The target is a phage baseplate plug family protein from Desulfovibrio, possibly one domain of a longer chain. A baseplate is the assembly at the end of a phage tail that engages the host cell. The binder is a 93-residue minibinder. Every structure and every outcome below is computed from modelled interfaces; none has been measured in an experiment.

Target sequence: MLELPLEATVNQEFLVTLGEQDCTVALYQRGAGMYLDLRVGGVTVCQGAICQPGIGIIQAATDTFEGQLYMLDERSRPDQQQAPQWTGLGTRWRLYWLTPEEVDEVETANFEAALNG

Starting binder sequence: SKEKILLILLFNKLFNFVETFDKRMQQKIVKKLVKILKKFYKGDKKDAKKYANNFKKFIKKKAKKSKDKKEQKKFKFVIKILSRIQKYLKKLQ

This is the structural model for those sequences.
Amino acid sequence: MLELPLEATVNQEFLVTLGEQDCTVALYQRGAGMYLDLRVGGVTVCQGAICQPGIGIIQAATDTFEGQLYMLDERSRPDQQQAPQWTGLGTRWRLYWLTPEEVDEVETANFEAALNG
Amino acid sequence: SKEKILLILLFNKLFNFVETFDKRMQQKIVKKLVKILKKFYKGDKKDAKKYANNFKKFIKKKAKKSKDKKEQKKFKFVIKILSRIQKYLKKLQ
Repeated sequence: MLELPLEATVNQEFLVTLGEQDCTVALYQRGAGMYLDLRVGGVTVCQGAICQPGIGIIQAATDTFEGQLYMLDERSRPDQQQAPQWTGLGTRWRLYWLTPEEVDEVETANFEAALNG
Repeated sequence: SKEKILLILLFNKLFNFVETFDKRMQQKIVKKLVKILKKFYKGDKKDAKKYANNFKKFIKKKAKKSKDKKEQKKFKFVIKILSRIQKYLKKLQ
């Protein structure tokens, strides 16, 4: 697990290595929505992915990106999470990369396994 | 800490999954989850663990009484997430 350091700004773009993946992350607010663009080694993985607190940002299936990105509201309980605002980036709202193994801990306890068993 | 973040994400997953139940069951489950969270955020880890165990017993009872196989599987999934929540409650100091 890695925290991606954020600036409190309406728009930012930065390079970050996540595992062995050289990524370009753009994070920007448009109106009430916070959105993320992700490239891995120049390959676009997503554009305009909505950052909802506690929900995996990368929703489409991809072979290009390993792990998952989560935005968390560090001030509020899980049942009271608020949508991110640029003024609180890096303090109240923090961005995390979870490894595939960590994603398995929180995502793979899934309803499909419960249905099929 | 890593364990706290994973715990928060597990609660988020559980709150989202609970929306698949009927309104009466949603309200019962949400009440019990909020009791755990209130104790956890007050720093009362002993009571948070106790309430998590009590919630698990409640869900097991509901699973046993249920006559609908889909509903039984939903309760089993809740138990599975809750077991992972209990794992991280124990790991946190």

The site on the target mixes two characters. One part is greasy: Met1, Tyr70, Leu72, Tyr96, Leu98, Val106 and Phe111. Around it lie acidic residues, Glu102, Asp104, Glu105 and Glu107, while Arg77, Pro78 and Asp79 form a separate loop patch. In the starting model, the binder's helix 1 runs over the greasy part, helix 2 meets the loop patch, and helix 4 lies along the stretch from Asp104 to Leu115.

Each candidate below alters the working design, which at first is the starting binder. A change is carried forward only if the candidate is predicted to bind better. Try to answer each question before reading on.

If the binder carried serine in place of Lys2 and alanine in place of Lys74, would its binding to the target get stronger?

Prediction: No, binding would stay about the same, and the working design is kept. Lys2, on helix 1, forms a salt bridge with the target's Glu102 and touches Met1; Ser2 keeps only Met1. On helix 4, Lys74 rests against Phe111, which Ala74 hardly reaches. Meanwhile the binder's Leu6 gains Leu98 and Glu102, and Ile8 gains Leu72. These new contacts may offset the lost charge pair.

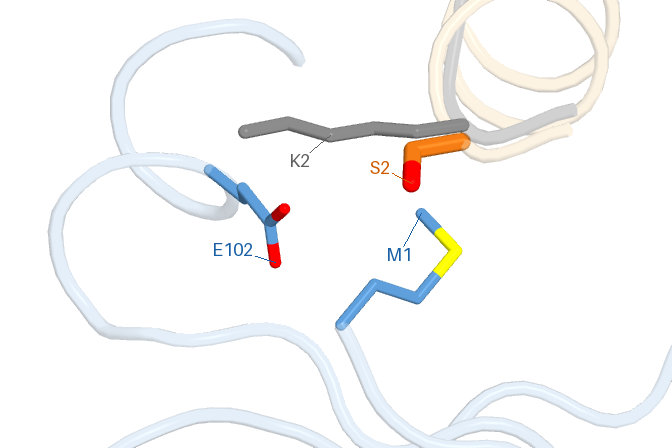
Serine in place of Lys2, near the target's Met1 and Glu102, with the old side chain gray, the new one orange and the target's residues blue. Each close-up shows one of several predicted models, with close polar atoms joined by dashes; only those that persist from model to model count as bonds in the text.

Does putting methionine in place of Val34 and glutamine in place of Lys38 strengthen how the binder holds onto the target?

Prediction: No, binding gets weaker, so neither change is carried forward. Both positions are on helix 2, at the edge of the loop patch. Val34 and Met34 alike make only slight contact with the target's Arg77 and Asp79, and Gln38 loses the faint touch Lys38 had on Arg77. Elsewhere the binder's Leu37 loses Asp79, while Asn12 gains a hydrogen bond to the backbone of Pro78. Such small shifts do not clearly explain the drop.

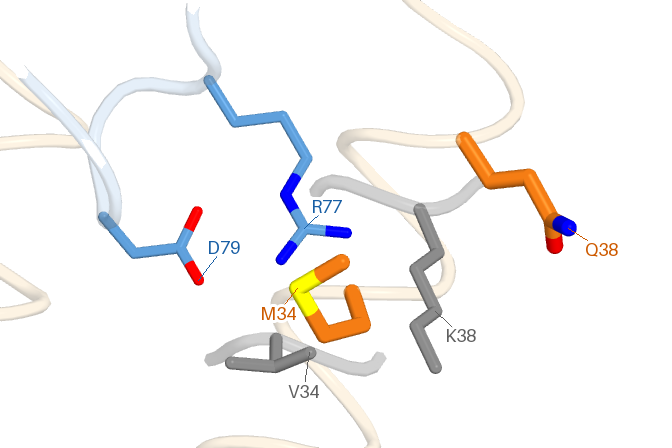
Methionine in place of Val34 and glutamine in place of Lys38, near the target's Arg77 and Asp79.

Would the binder bind better or worse after methionine replaces Leu10 and alanine replaces Lys80?

Prediction: Neither, it should be similar, and the working design stands. Leu10, on helix 1, covers the target's Val106; Met10 still does, and reaches Glu105 too. On helix 4, Ala80 gives up Lys80's contact with Ala109. Since methionine is greasy like leucine, it plausibly serves the same role beside Val106.

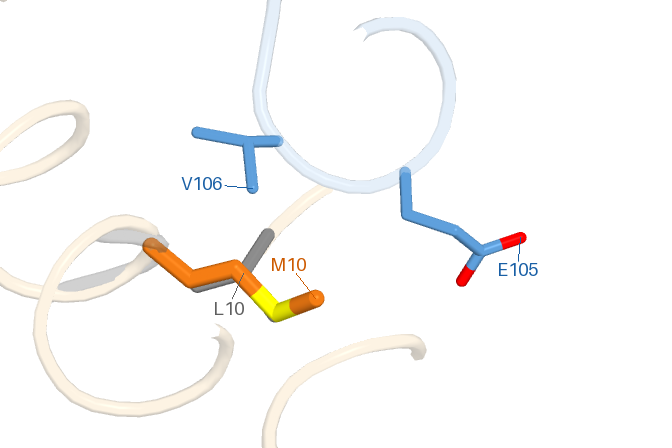
Methionine in place of Leu10, near the target's Glu105 and Val106.

Predict the direction in which isoleucine in place of Lys13, together with asparagine in place of Arg84, shifts affinity for the target.

Prediction: Downward; affinity likely drops by a large margin, and the working design does not move. On helix 1, Lys13 makes a salt bridge with the target's Glu107 and a hydrogen bond to its backbone. Ile13 touches Val106 instead. On helix 4, Asn84 keeps a hydrogen bond to the backbone of Glu105 but loses the one to Asp104. Both changes remove positive charge facing an acidic stretch, a likely part of the cost, though their shares cannot be separated.

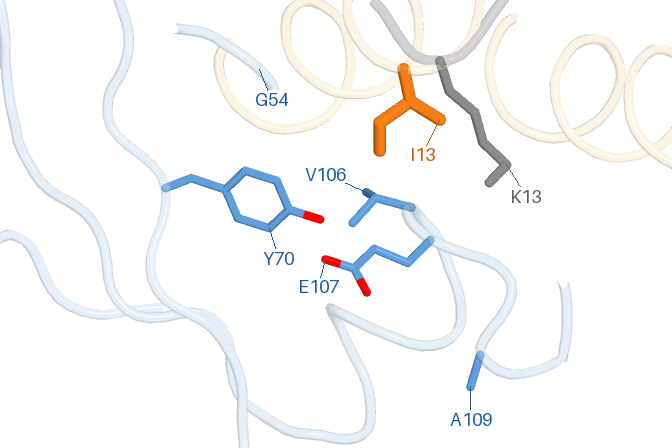
Isoleucine in place of Lys13, near the target's Gly54, Tyr70, Val106, Glu107 and Ala109.

Does placing phenylalanine at Leu6 and tyrosine at Leu10 improve complementarity at the interface with the target?

Prediction: No, binding worsens, and by a lot; both leucines stay. The new side chains do find contacts: Phe6 adds the target's Glu102 to Met1 and Val106, and Tyr10 gains a hydrogen bond to the backbone of Glu105 while still touching Val106. But the binder's Leu9 loses Leu98, Lys13 loses its packing against Glu107, and Phe77 loses Ala114. Perhaps the larger rings disturb their neighbors more than their own contacts repay.

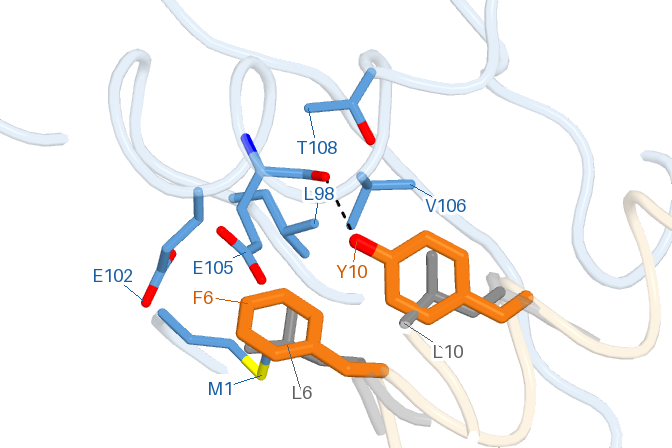
Phenylalanine in place of Leu6 and tyrosine in place of Leu10, near the target's Met1, Leu98, Glu102, Glu105, Val106 and Thr108.

If the binder carried isoleucine in place of Leu37 and tyrosine in place of Phe77, would its binding to the target get stronger?

Prediction: No, binding would stay about the same, so the working design is unchanged. On helix 2, Ile37 keeps the target's Pro78 and exchanges Asp79 for Arg77. On helix 4, Tyr77 keeps Asn110, Phe111 and Ala114 but loses Ala109. Both replacements resemble the originals in size, which probably explains how little shifts.

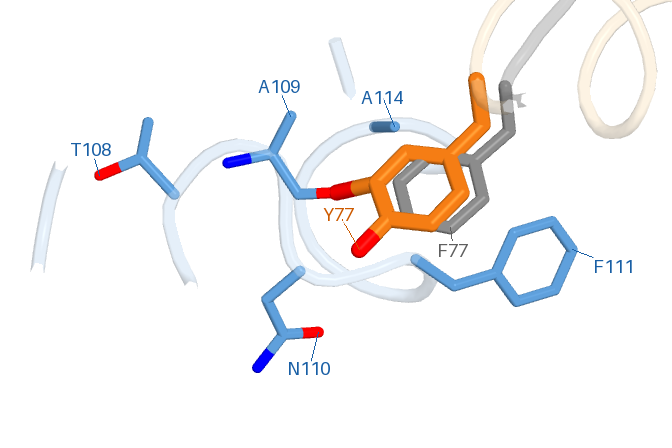
Tyrosine in place of Phe77, near the target's Thr108, Ala109, Asn110, Phe111 and Ala114.

Does methionine in place of Phe17, joined by glutamine in place of Arg84, strengthen how the binder holds onto the target?

Prediction: No, binding gets weaker, and the pair is dropped. Phe17, toward the end of helix 1, sits against the target's Phe111; Met17 has no steady contact at all. Gln84 still hydrogen-bonds to Glu105, but no longer to the backbone of Asp104. The lost grip on Phe111 likely contributes, though the second change clouds the verdict.

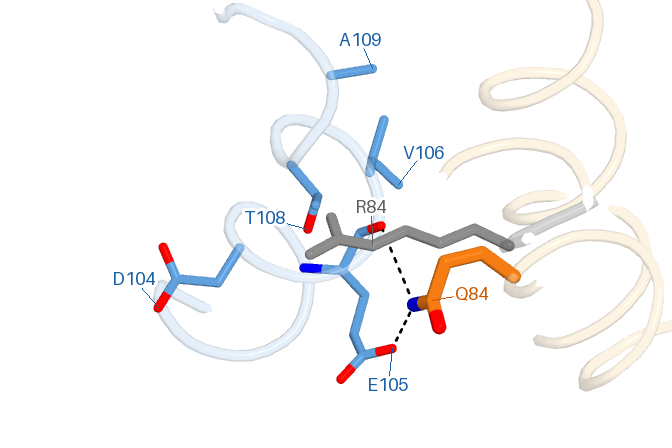
Glutamine in place of Arg84, near the target's Asp104, Glu105, Val106, Thr108 and Ala109.

Would the binder bind better or worse after asparagine replaces Lys2 and alanine replaces Arg84?

Prediction: Worse, apparently, and the working design remains. Asn2 keeps the target's Met1 but loses Glu102, and Ala84 has no steady contact where Arg84 held Glu105 and the backbone of Asp104. Two positive charges leave an acidic region, a plausible cause. An earlier candidate lost Lys2 without a clear penalty, so suspicion leans toward position 84, without proof.

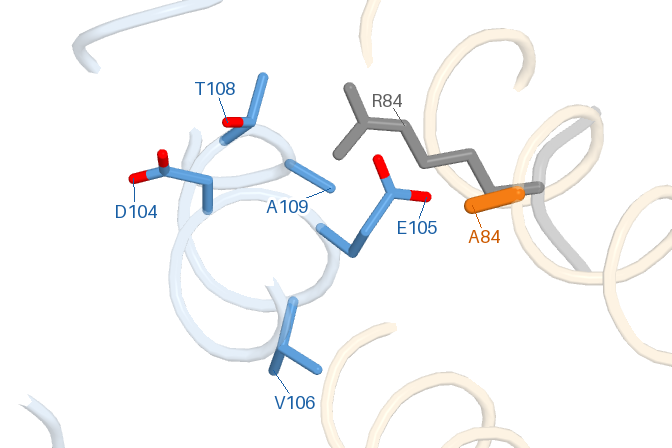
Alanine in place of Arg84, near the target's Asp104, Glu105, Val106, Thr108 and Ala109.

Predict the direction in which isoleucine in place of Leu37, plus isoleucine in place of Tyr88, shifts affinity for the target.

Prediction: Downward; affinity likely drops, and neither change is kept. Ile37 again holds the target's Pro78 and Arg77. On helix 4, Tyr88 has a hydrogen bond to Glu105, and Ile88 hardly meets that residue. Isoleucine's side chain cannot hydrogen-bond, so this loss is a reasonable suspect, the more so because Ile37 appeared earlier without a clear penalty.

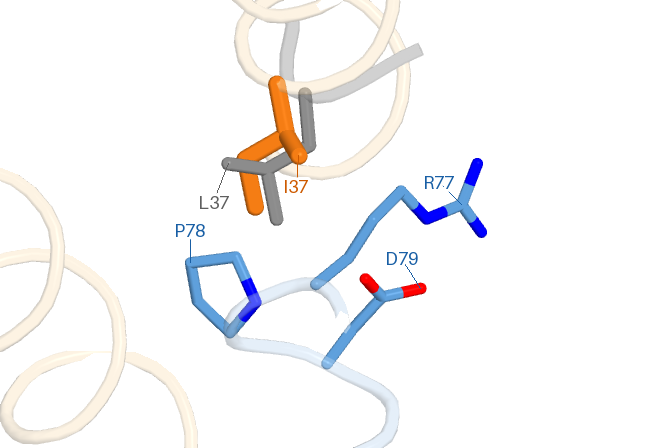
Isoleucine in place of Leu37, near the target's Arg77, Pro78 and Asp79.

Does isoleucine in place of Leu9, alongside tryptophan in place of Arg84, improve complementarity at the interface with the target?

Prediction: No, binding worsens, and the working design holds. Leu9 lies at the heart of helix 1's greasy contact. Ile9 keeps the target's Tyr70, Leu98 and Val106 and adds Leu72, but loses Gly54. Trp84 still packs against Glu105, yet its hydrogen bonds to the backbone of Asp104 and Glu105 are gone, as is the neighboring Lys87's salt bridge with Glu105. Losing positive charge here may matter more than the modest reshuffle around Ile9.

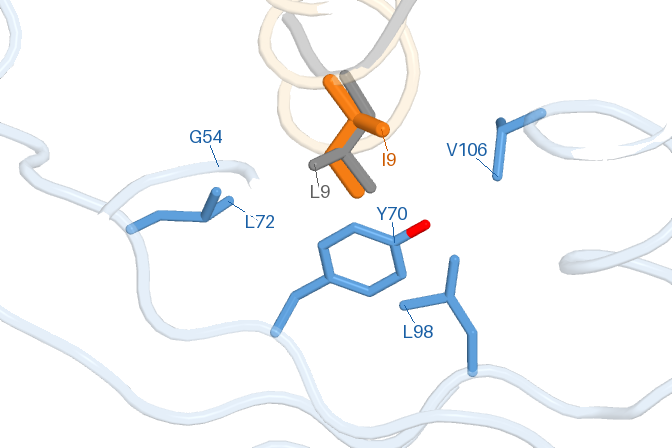
Isoleucine in place of Leu9, near the target's Gly54, Tyr70, Leu72, Leu98 and Val106.

If the binder carried glutamate in place of both Leu10 and Lys73, would its binding to the target get stronger?

Prediction: No, it would weaken instead, and heavily; both changes are left behind. Glu10 only grazes the target's Val106 and Glu105, where Leu10 packed well against Val106. On helix 4, Glu73 still touches Leu115 but loses the hydrogen bond to its backbone. Negative charge placed beside an acidic, partly greasy surface is a likely reason, although the two glutamates are not tested apart.

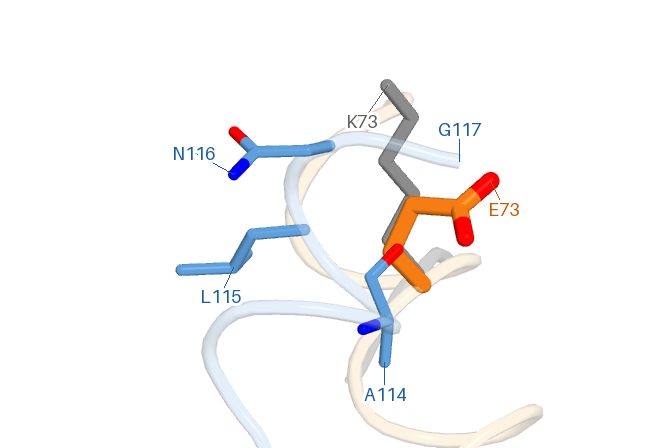
Glutamate in place of Lys73, near the target's Ala114, Leu115, Asn116 and Gly117.

Does tyrosine in place of Lys13, with tryptophan in place of Lys38, strengthen how the binder holds onto the target?

Prediction: No, binding gets weaker, and the working design stays put. Tyr13 is not idle: it touches the target's Glu107 and Phe111 and hydrogen-bonds to the backbone of Thr108. What it cannot supply is Lys13's salt bridge with Glu107, perhaps the greater loss. Trp38, on helix 2, has no steady contact.

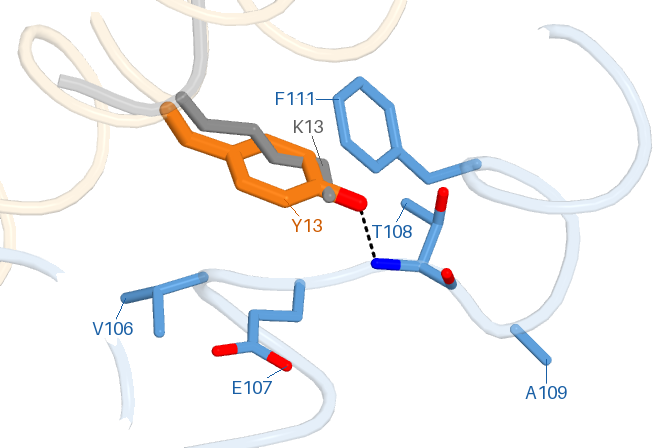
Tyrosine in place of Lys13, near the target's Val106, Glu107, Thr108, Ala109 and Phe111.

Would the binder bind better or worse after lysine replaces Leu37 and phenylalanine replaces Lys80?

Prediction: Worse, apparently, so the working design is still the starting binder. Lys37 keeps the target's Pro78 but loses Asp79. Phe80 gains Thr108, Phe111 and Ala114, yet the binder's Ile8 and Phe11 both lose Pro78, and Phe17 loses Phe111. A charged side chain may suit the Pro78 surface less well than a greasy one, but Phe80 could share the blame.

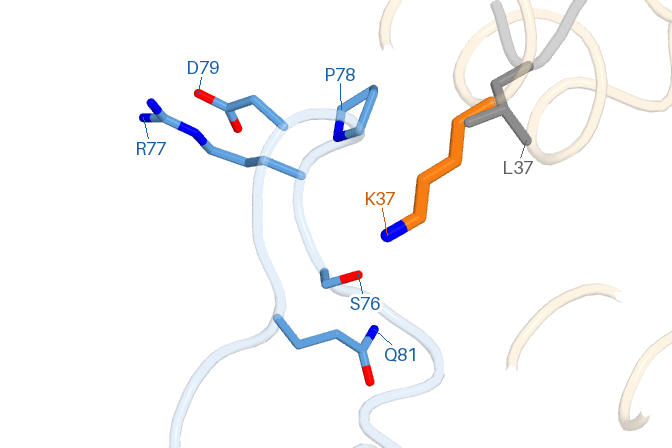
Lysine in place of Leu37, near the target's Ser76, Arg77, Pro78, Asp79 and Gln81.

Predict the direction in which aspartate in place of Lys38, together with proline in place of Ile81, shifts affinity for the target.

Prediction: Upward; affinity likely rises, and both changes enter the working design. On helix 2, Lys38 barely meets the target's Arg77, a residue of the same charge; Asp38 forms a salt bridge with it. On helix 4, Pro81 packs against Thr108, where Ile81 only brushed Ala109. The binder's Arg84 also gains a salt bridge with Glu105. Opposite charge facing Arg77 is the simplest likely reason, but proline's share is unknown.

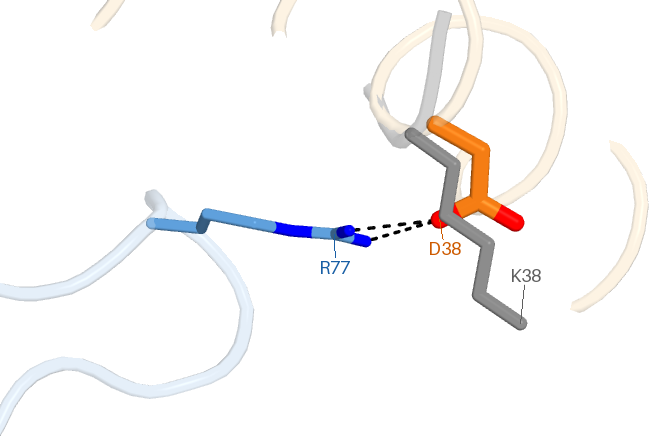
Aspartate in place of Lys38, near the target's Arg77.

Does isoleucine in place of Asn12, combined with isoleucine in place of Leu37, improve complementarity at the interface with the target?

Prediction: Yes, binding improves, and the working design now also carries Ile12 and Ile37. On helix 1, Asn12 touches only the target's Pro78; Ile12 touches Pro78, Gly54 and Gln81. Ile37 keeps Pro78 and adds Arg77. Arg84's salt bridge with Glu105 disappears from the model, evidently without undoing the gain. A greasy side chain probably suits the Pro78 area better than polar asparagine, though the two changes arrive together.

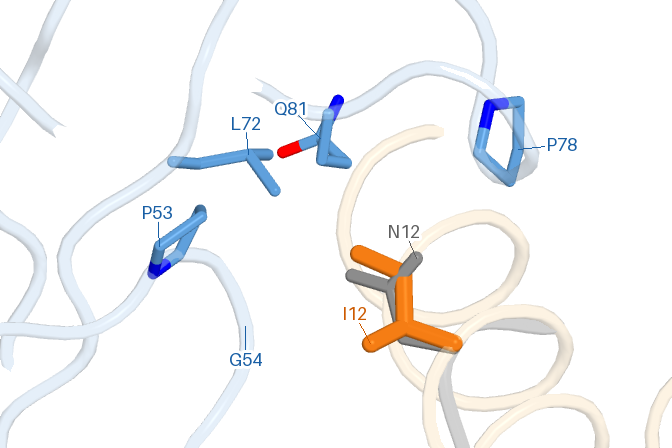
Isoleucine in place of Asn12, near the target's Pro53, Gly54, Leu72, Pro78 and Gln81.

If the binder carried alanine in place of Ile5 and leucine in place of Phe17, would its binding to the target get stronger?

Prediction: No, it would weaken instead, and the updated working design is kept. Ile5, early in helix 1, touches the target's Met1 and Tyr96; the smaller Ala5 keeps only Met1. Leu17 still rests on Phe111. Elsewhere, Lys13 loses its packing on Glu107 and Phe15 loses Pro78. Alanine's small size plausibly leaves Tyr96 uncovered, but Leu17 may also play a part.

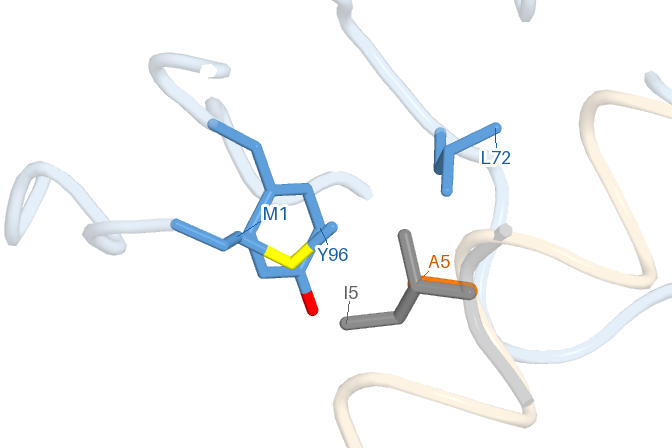
Alanine in place of Ile5, near the target's Met1, Leu72 and Tyr96.

Does alanine in place of Val18, along with lysine in place of Arg84, strengthen how the binder holds onto the target?

Prediction: No, binding stays roughly where it was, so neither change is adopted. Position 18, on helix 1, has no steady contact before or after. Lys84 loses Arg84's hydrogen bonds to the backbone of Asp104 and Glu105 but still packs on Glu105 and forms a salt bridge with it. Keeping the positive charge probably keeps most of the value of this position.

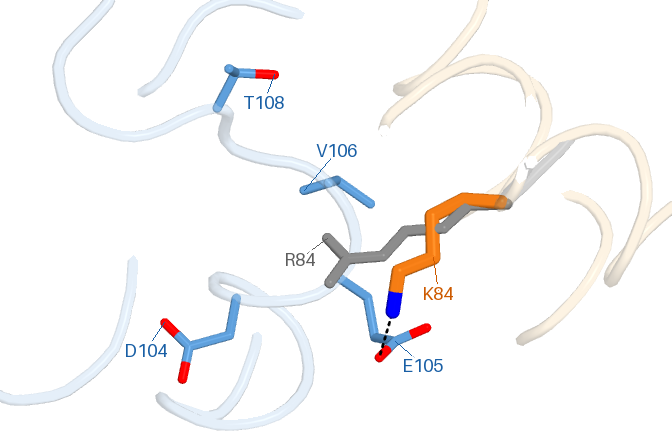
Lysine in place of Arg84, near the target's Asp104, Glu105, Val106 and Thr108.

Would the binder bind better or worse after lysine replaces Leu9 and histidine replaces Ile37?

Prediction: Worse, apparently, and by a large margin; the working design keeps Leu9 and Ile37. Leu9 touches the target's Gly54, Tyr70, Leu72, Leu98 and Val106, and Ile37 touches Arg77 and Pro78. For this candidate the model gives no placement worth trusting, so new contacts cannot be compared. A charged side chain in so greasy a spot is a likely problem, but His37 cannot be cleared.

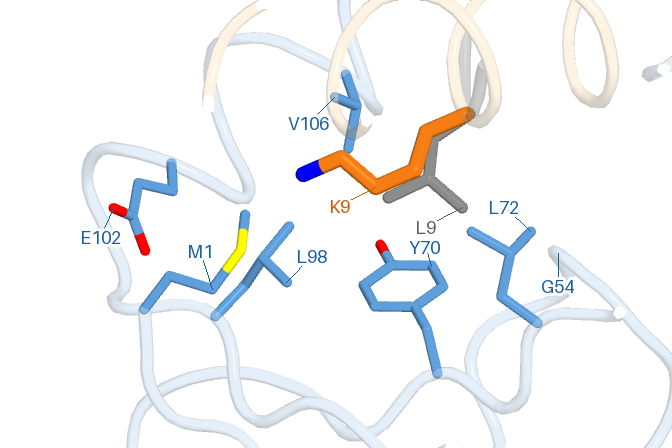
Lysine in place of Leu9, laid onto the earlier design's pose, near the target's Met1, Gly54, Tyr70, Leu72, Leu98, Glu102 and Val106.

The best design overall is therefore the one carrying Ile12, Ile37, Asp38 and Pro81. It is predicted to bind far better than the starting binder, and its modelled interface is a confident one.

Final binder sequence: SKEKILLILLFIKLFNFVETFDKRMQQKIVKKLVKIIDKFYKGDKKDAKKYANNFKKFIKKKAKKSKDKKEQKKFKFVIKPLSRIQKYLKKLQ

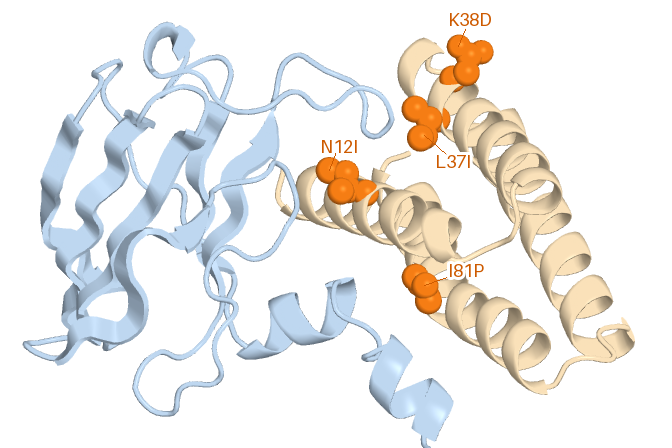
The whole final complex, with the target in pale blue, the binder in pale orange, and the side chains that differ from the start shown as orange spheres.

What does this target want from a binder? The predictions favor a greasy face on helix 1. Position 9 sits deepest among the target's Tyr70, Leu72, Leu98 and Val106 and seems to want leucine. Position 10 tolerates methionine, whereas the candidates with tyrosine or glutamate there fared far worse. Position 5 appears to need more bulk than alanine, and position 6 gave no sign of welcoming a larger ring. Phenylalanine at 17, against the target's Phe111, is the safer choice, since both candidates that replaced it were weaker.

Next to the acidic stretch, the predictions favor positive charge. Lysine at 13 faces Glu107, and arginine or lysine at 84 faces Glu105; every candidate with an uncharged residue at either position was weaker, though always with a second change present. Tyrosine at 88, which hydrogen-bonds to Glu105, also looks worth keeping. Not every charge counts equally: Lys2 and Lys74 were removed together at no clear cost.

Around Arg77 and Pro78, the favored pattern is isoleucine at 12 and 37 with aspartate at 38. Isoleucine at 37 gave mixed results depending on its partner, so it is best seen as compatible rather than as a proven gain. Proline at 81 came in alongside Asp38, and its own worth remains open.

The things to avoid are charge in the greasy center, negative charge near the target's glutamates, and oversized rings where leucine already fits. A new contact alone is a poor guide: several candidates gained some and were still predicted to bind less well.